Scientist: What surface does this 79-residue minibinder cover on its target, a bacterial VOC domain-containing protein?

The target sequence is: MKQSIIHIALVVRDYDEAIDFYVNKLHFELIEDTYQPDQDKRWVVVSPPGSNGVALLLARASNEEQQQVVGNQTAGRVFLFLSTDDFWRDYERMVKDGIHFVREPKEQDYGTVAVFEDLYGNLWDLLQLHPDHPMAGR

The starting binder is: GEEEGELGEGEEEEAQERLEAFAAPFIEALEAQTPENAVEAFIDLRLEIADSGVLTALQYDELRQRLLAIRKEVFKRAQ

In silico complex, binder last:
């Protein structure tokens, strides 16, 4: 049996502001942006650069309950973990591009990590795992 | 050095007072929101704070968590 996770949903206030942040500030790739007239929604998928793994599905909040999820995917905990092949290259570029880091770089036994926030305040780890880590290379 | 150790507690209290004075109008602005507007206000106020450059990363993370908790409390008033 072979299974994988292909998308993780991110609840957004607006498709275009979220695309601008993820594509133009984080340098994610826009994989798809397709209007679905039956539901009056867009199927928007963005992916980290160089990744063939899990991508983000941008899901516009369409009611008050969903709006409360915007910027609050995980109740203030880290939402996702962005692995990099060169931590300081990407960290320094992100700072220069205006990405706000809420926790500065720290060396840990598993690797180098910092925490940044997206446009809504959802938290992400930026991390470079040590090569011997079980998740390294994924 | 040693002088930093002697002044650390008093300086920490003054820094905390300046943080609270800086934070107060943002906290009050968010607390005054309706449940319908709280998410928008949280996004806008948080970005204004981040863009100000006033806070250290640790101070910002602390204030951000307080603002998120306030947003949740404002929403509960609609429940």
């Amino acid at each position: 049996m072979k299974q994988s996770i292909i998308h993780i949903a991110l609840v957004v206030r607006d498709y275009d502001e979220a695309i601008d942040f993820y594509v133009n500030k984080l340098h994610f790739e826009l994989i798809e942006d397709t209007y679905q007239p039956d539901q009056d929604k867009r199927w928007v998928v963005v992916s980290p650069p160089g990744s063939n793994g899990v991508a983000l599905l941008l899901a516009r909040a369409s009611n008050e309950e969903q709006q409360q999820v915007v910027g609050n995917q995980t109740a203030g905990r880290v939402f996702l973990f962005l692995s990099t092949d060169d931590f300081w290259r990407d960290y320094e570029r992100m700072v220069k591009d205006g990405i706000h880091f809420v926790r500065e770089p720290k060396e840990q036994d598993y690797g180098t990590v910092a925490v940044f926030e997206d446009l809504y305040g959802n938290l992400w780890d930026l991390l470079q795992l040590h090569p011997d880590h079980p998740m390294a290379g994924r | 050095g040693e002088e930093e150790g002697e002044l650390g507690e008093g300086e920490e209290e003054e820094a905390q007072e300046r943080l609270e004075a800086f934070a107060a109008p943002f906290i009050e602005a968010l607390e005054a929101q309706t449940p319908e507007n709280a998410v928008e206000a949280f996004i806008d106020l948080r970005l204004e704070i981040a863009d100000s450059g006033v806070l250290t990363a640790l101070q910002y993370d602390e204030l951000r968590q307080r603002l998120l908790a306030i947003r949740k409390e404002v929403f509960k008033r609609a429940q």

Colleague: Its second and third helices lie across target strands carrying V102, E104, E117 and L123, and reach the surrounding R13, H100, Y120 and the stretch from Q68 to N72. The surface mixes charges, hydrophobic side chains and exposed backbone. All structures and outcomes here are computed predictions, with nothing measured. Each step edits the best binder so far, the incumbent, and is compared with it.

Scientist: What does E40->D do in helix 2?

Colleague: It is predicted to boost binding. The glutamate only grazes target R13, whereas aspartate forms a salt bridge with it. The charge is the same, so the shorter side chain probably holds its carboxylate in a better place. D40 is carried forward.

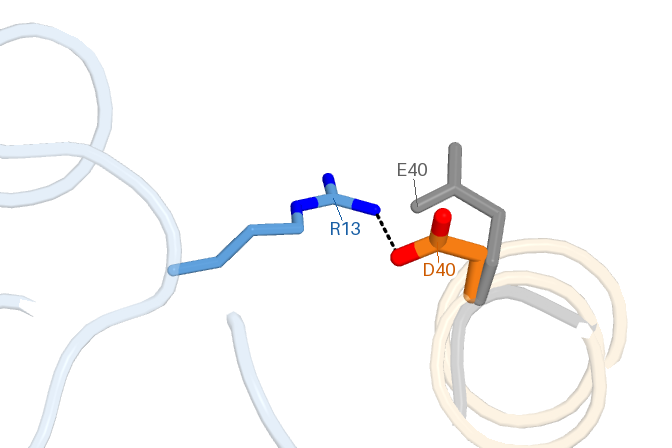
Binder edit E40->D beside target R13, with the old side chain gray, the new one orange and target residues blue. The close-ups each come from a single predicted structure, whose polar contacts are dashed; some don't hold up in repeat predictions, and the text doesn't count them.

Scientist: And D44->E, one turn along?

Colleague: Predicted binding is essentially unchanged. The aspartate has only a marginal contact with target R13, and the longer glutamate finds no steady partner, so there seems little to lose. The incumbent stays.

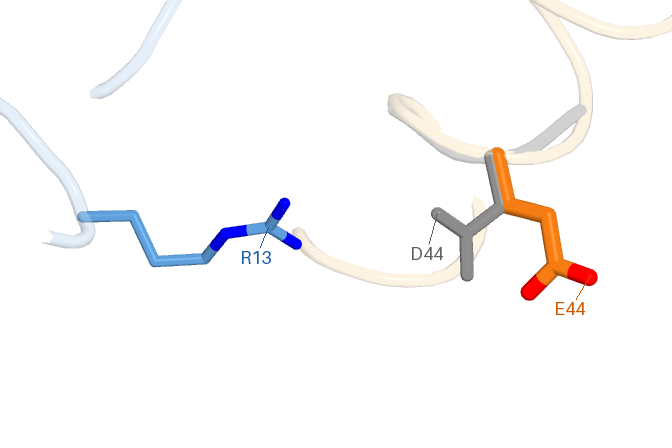
Binder edit D44->E with target R13.

Scientist: What about F42->Y/L68->M, in helices 2 and 3?

Colleague: The pair gives a predicted gain. Tyrosine skims target Y120 as phenylalanine does, and methionine rests against target N72 as leucine does. One adds a hydroxyl and the other flexibility, but the contacts don't explain the gain, and neither edit can be credited alone. Both join the incumbent.

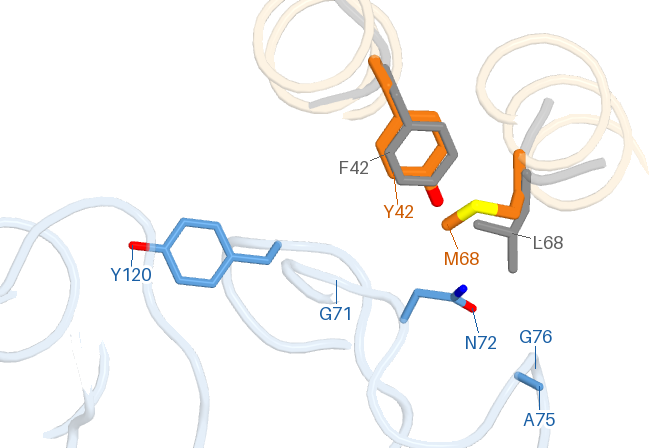
Binder edits F42->Y/L68->M with target G71, N72, A75, G76 and Y120.

Scientist: How does A57->I/F75->I fare, at opposite ends of helix 3?

Colleague: This step is predicted to boost binding. Alanine at 57 meets target V102 and E104, while isoleucine spreads along F101, V102, R103 and E104. Binder position 75 stays against target Q68. Elsewhere, binder D44 gains a salt bridge to target R13 and binder R64 reaches target V102, while binder V39 eases off target V70. Fuller coverage of the strand is a plausible cause, though the edits aren't separated. Both are kept.

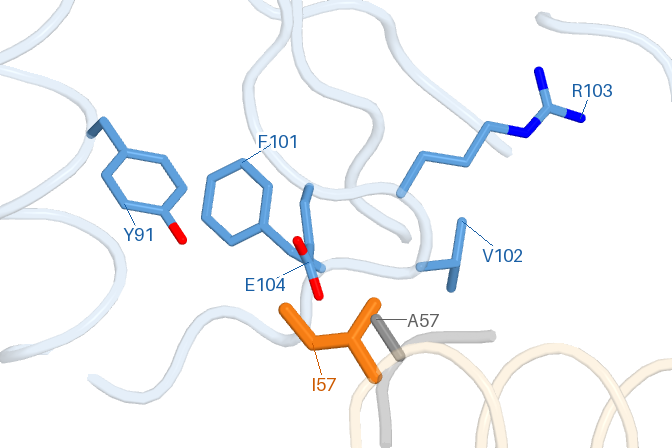
Binder edit A57->I with target Y91 and F101 through E104.

Scientist: What happens with D44->G?

Colleague: There is no appreciable change in predicted binding, although glycine gives up the salt bridge to target R13. Perhaps that bridge adds little when binder D40 already pairs with the same arginine. The incumbent keeps D44.

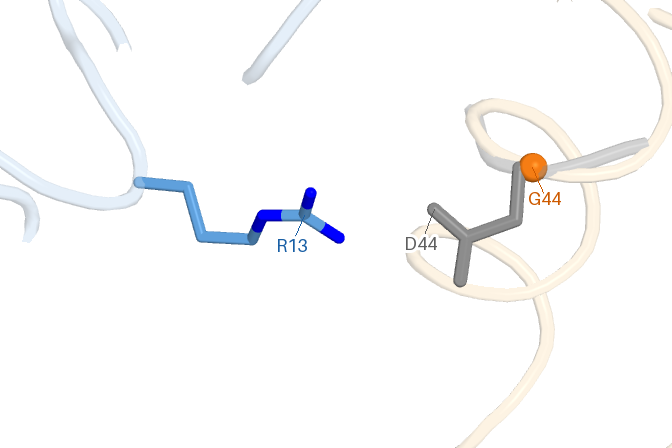
Binder edit D44->G with target R13.

Scientist: And D40->E?

Colleague: That brings a predicted loss. The salt bridge to target R13 fades to a glancing contact, reversing the first step. This supports the idea that side-chain length matters here even when the charge is unchanged. D40 stays.

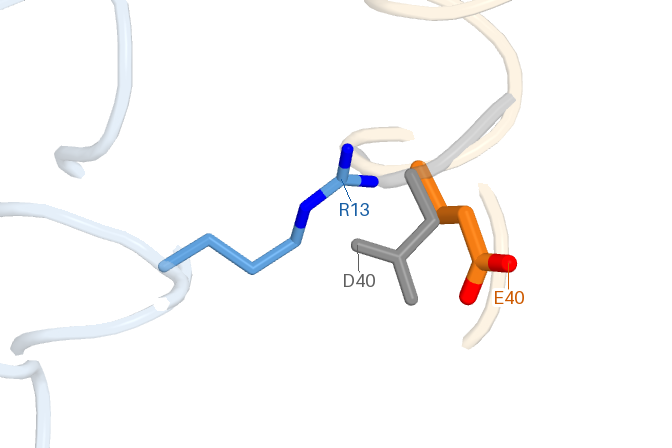
Binder edit D40->E with target R13.

Scientist: What comes of D44->E/A50->M, both in helix 2?

Colleague: Together they are predicted to diminish binding. Glutamate at 44 loses the bridge to target R13. Methionine at 50 still lies against target H100, but binder D51 loses its hydrogen bond to that histidine, while binder R46 gains one to the backbone of target Y120. The larger methionine may crowd the histidine, though this step alone cannot assign blame. Neither edit is kept.

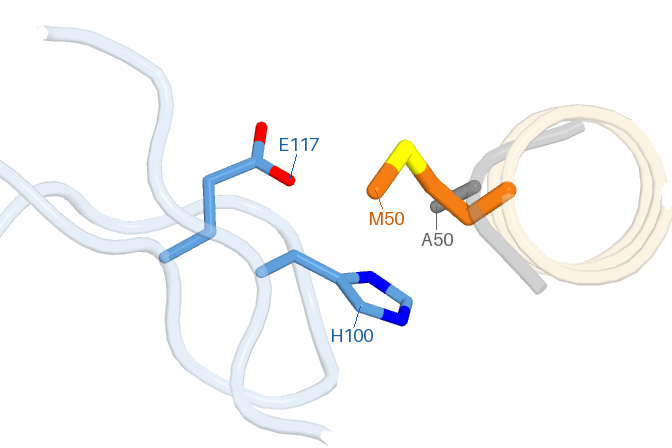
Binder edit A50->M with target H100 and E117.

Scientist: How about R46->E/Q79->M, in helix 2 and at the chain's end?

Colleague: The predicted loss is large, and the binder can no longer be placed reliably on the target. In the incumbent, R46 lies against target E117, Y120 and G121, forms a salt bridge with E117 and hydrogen bonds to the backbone of target L119. Binder Q79 merely brushes target Q68. Putting a negative charge opposite target E117 is the likelier culprit, though it isn't tested alone. The incumbent stands.

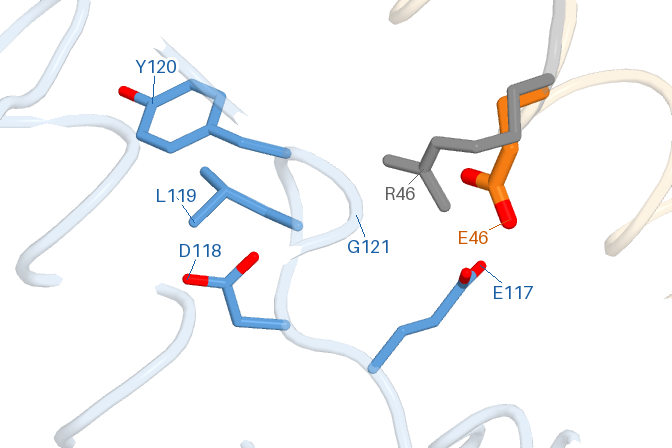
Binder edit R46->E, laid onto the earlier design's pose, with target E117 through G121.

Scientist: What does D61->S do in helix 3?

Colleague: Predicted binding stays about level. Serine keeps the contact with target V102 and adds a hydrogen bond to its backbone. Binder R64 also gains a salt bridge to target E117 and a hydrogen bond to the backbone of target G121. These bring no clear benefit, possibly because polar groups must give up water to pair. D61 remains.

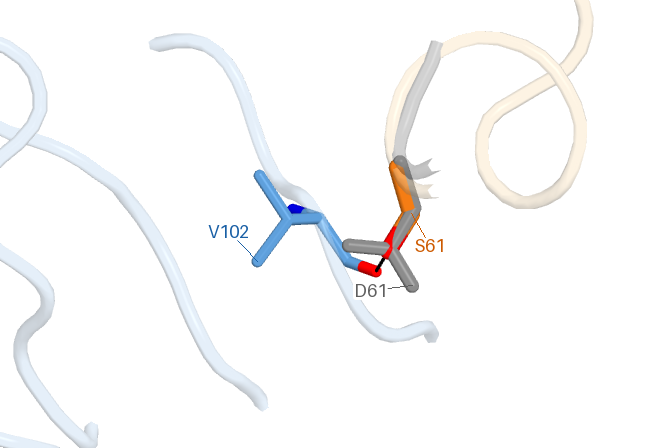
Binder edit D61->S with target V102.

Scientist: And R71->H/I75->L, farther along that helix?

Colleague: They are predicted to diminish binding sharply. Binder R71 hydrogen bonds to the backbone of target Q68 and V70, while histidine, presumably too short, makes no lasting contact. Leucine at 75 still meets target Q68. Contacts shift in helix 2 as well: new ones form with target Q67, H100 and L119, but binder R46 stops packing against target E117. Losing the backbone bonds seems the likelier cause. Both edits are dropped.

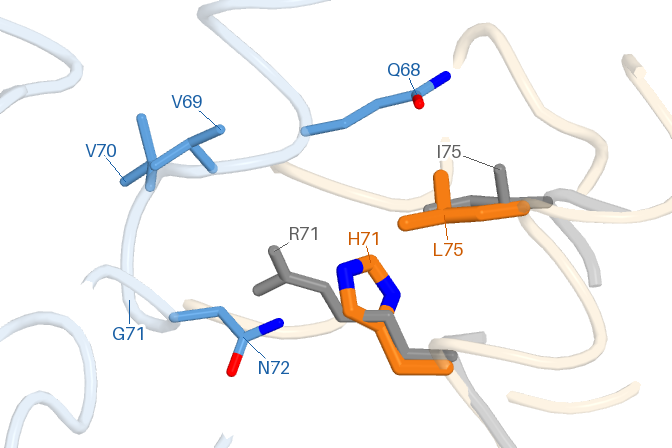
Binder edits R71->H/I75->L with target Q68 through N72.

Scientist: What about K72->R, also in helix 3?

Colleague: The prediction hardly moves. Lysine grazes target N72, and arginine extends that faint contact to target A75 and G76. It keeps the charge and forms nothing firm, which may be why it makes little difference. The incumbent retains K72.

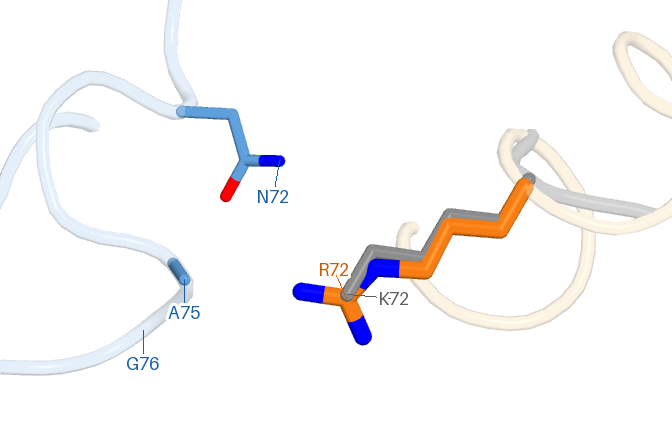
Binder edit K72->R with target N72, A75 and G76.

Scientist: How does D51->N/I57->F turn out?

Colleague: It gives a predicted loss. Asparagine at 51, in helix 2, lacks the aspartate's hydrogen bond to target H100. Phenylalanine covers the same target stretch as isoleucine, F101 through E104, while binder R46 loses its packing against target Y120. The neutral amide may be a poorer partner for histidine, or the rigid ring may fit less well. Neither edit is adopted.

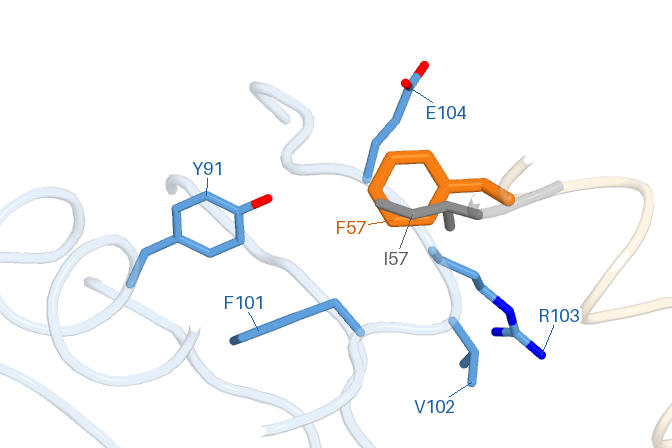
Binder edit I57->F with target Y91 and F101 through E104.

Scientist: What follows from V39->F/R64->V, in helices 2 and 3?

Colleague: A large predicted loss follows, with no dependable bound arrangement. In the incumbent, V39 sits lightly by target Q67, Q68 and V70, and R64 lies across target V102 and L123. Phenylalanine could be too bulky for the first site, and valine too short for the second and less suited to a helix. The effects can't be separated, and the incumbent is unchanged.

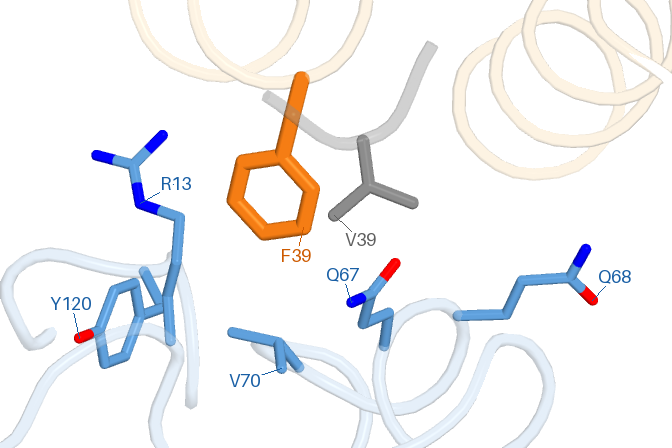
Binder edit V39->F with target R13, Q67, Q68, V70 and Y120.

Scientist: And I75->L by itself?

Colleague: It is roughly neutral for predicted binding. Either isomer rests against target Q68, so the branching seems unimportant. That points to R71->H as the main source of the loss when the two are combined. I75 stays.

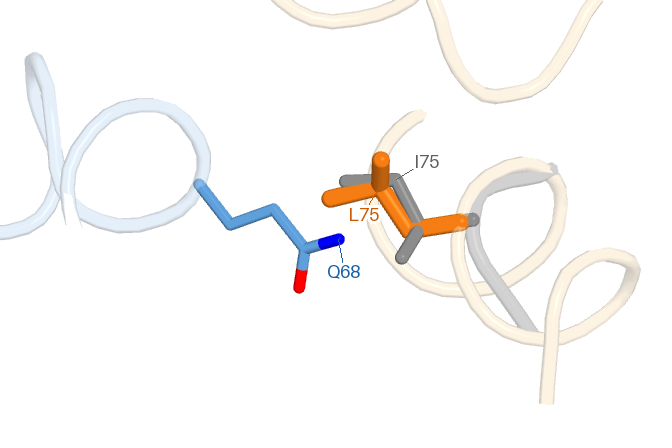
Binder edit I75->L with target Q68.

Scientist: What does L47->M/Y60->P do, in helices 2 and 3?

Colleague: It is predicted to diminish binding greatly. Binder Y60 lies against target V102 and E117 and hydrogen bonds to the latter, whereas proline only skims target H100 and V102. Proline also lacks the backbone NH that a helix uses, so it may distort the fold. Methionine at 47 turns a faint contact with target L119 into packing against target E17 and L119. Other contacts appear along helix 2, but binder R46 loses packing with target E117 and G121, and binder A50 with target H100. The pair is discarded.

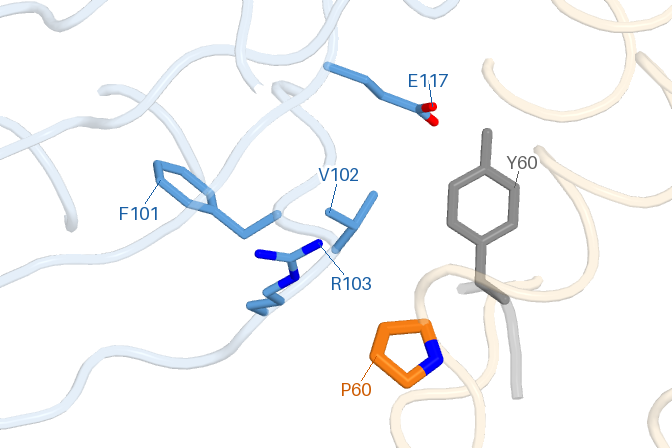
Binder edit Y60->P with target F101, V102, R103 and E117.

Scientist: How about A50->M/M68->L?

Colleague: Here the predicted loss is large. The edited positions keep their respective target partners, H100 and N72. However, binder D51 again loses its bond to target H100, binder I57 leaves target F101, and binder R46 trades packing against target Y120 for a bond to its backbone. Bulk at 50 may disturb its neighbors, and leucine at 68 may undo an earlier gain. The incumbent keeps A50 and M68.

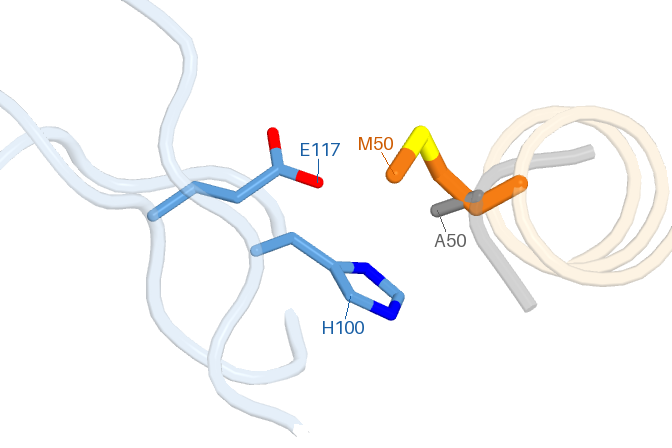
Binder edit A50->M with target H100 and E117.

Scientist: What happens with Y60->A?

Colleague: This single edit is predicted to diminish binding severely. Alanine loses the packing against target V102 and E117 and the hydrogen bond to E117. Binder R64 also slips off target V102, and a new bond from binder R46 to the backbone of target D118 doesn't compensate. Since alanine suits helices, the missing tyrosine side chain is the likely cause. Y60 is retained.

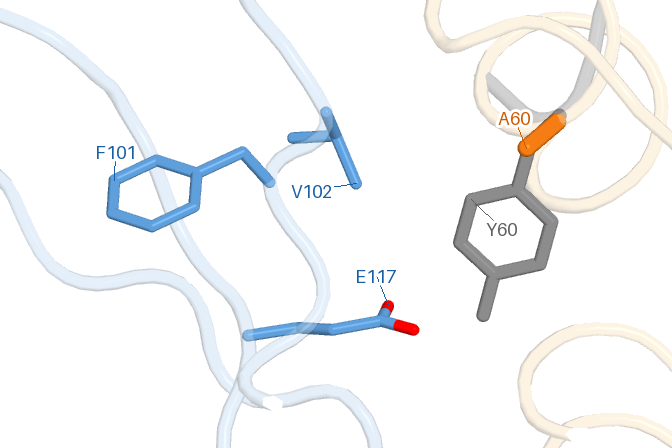
Binder edit Y60->A with target F101, V102 and E117.

Scientist: And I57->L/Y60->A?

Colleague: That also gives a large predicted loss. Alanine again has no steady partner, and leucine touches only target E104 out of the stretch isoleucine covers. Binder R64 gains a salt bridge to target E117 but leaves target L123. Y60->A is so damaging alone that leucine's own effect is unclear, beyond failing to rescue it. The incumbent holds.

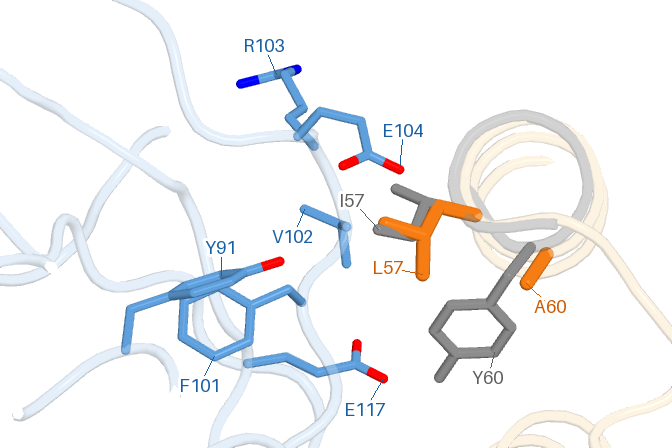
Binder edits I57->L/Y60->A with target Y91, F101 through E104, and E117.

Scientist: What does D44->E do alone on this incumbent?

Colleague: Predicted binding is much the same. The salt bridge to target R13 dwindles to a slight touch, and as with glycine it appears dispensable. This implicates A50->M in the loss from D44->E/A50->M. D44 stays.

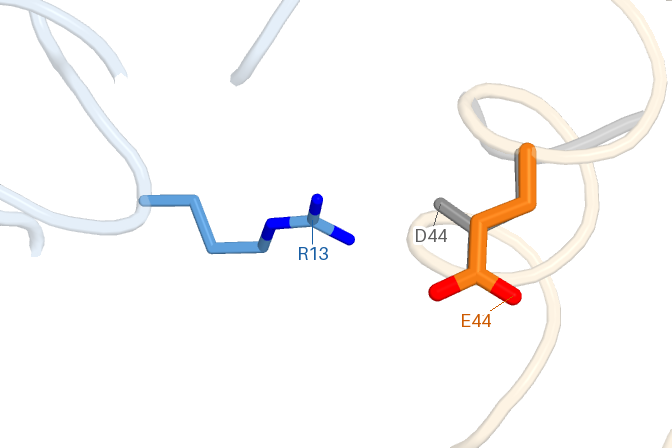
Binder edit D44->E with target R13.

Scientist: Which design comes out best overall?

Colleague: The incumbent carrying E40->D/F42->Y/A57->I/L68->M/F75->I, which shows a large predicted gain over the start and a confidently modelled interface.

Its sequence is: GEEEGELGEGEEEEAQERLEAFAAPFIEALEAQTPENAVDAYIDLRLEIADSGVLTILQYDELRQRLMAIRKEVIKRAQ

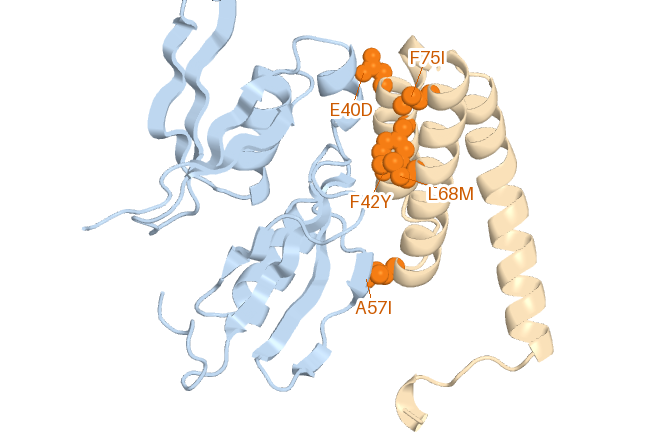
The whole final complex, with the target pale blue, the binder pale orange and side chains that differ from the start as orange spheres.

Scientist: So what does this target want from a binder?

Colleague: The predictions favor a tyrosine at binder position 60, covering target V102 and bonding to target E117, which has the clearest support. They also favor arginine at 46 for target E117 and the nearby backbone, though that rests on a paired edit, and arginine at 71 to reach the backbone of target Q68 and V70. Target R13 is better served by a short aspartate at binder position 40 than by glutamate.

Around these, combined edits suggest keeping the binder's small A50 and acidic D51 beside target H100, its branched I57 along target F101 through E104, its long R64 over target V102 and L123, and its flexible M68 against target N72. Binder positions 44, 61, 72 and 75 tolerate the alternatives tried singly. In the binder, the predictions argue against removing the ring at 60 and, less directly, against reversing the charge at 46, shortening 64 or 71, and adding bulk at 39 or 50.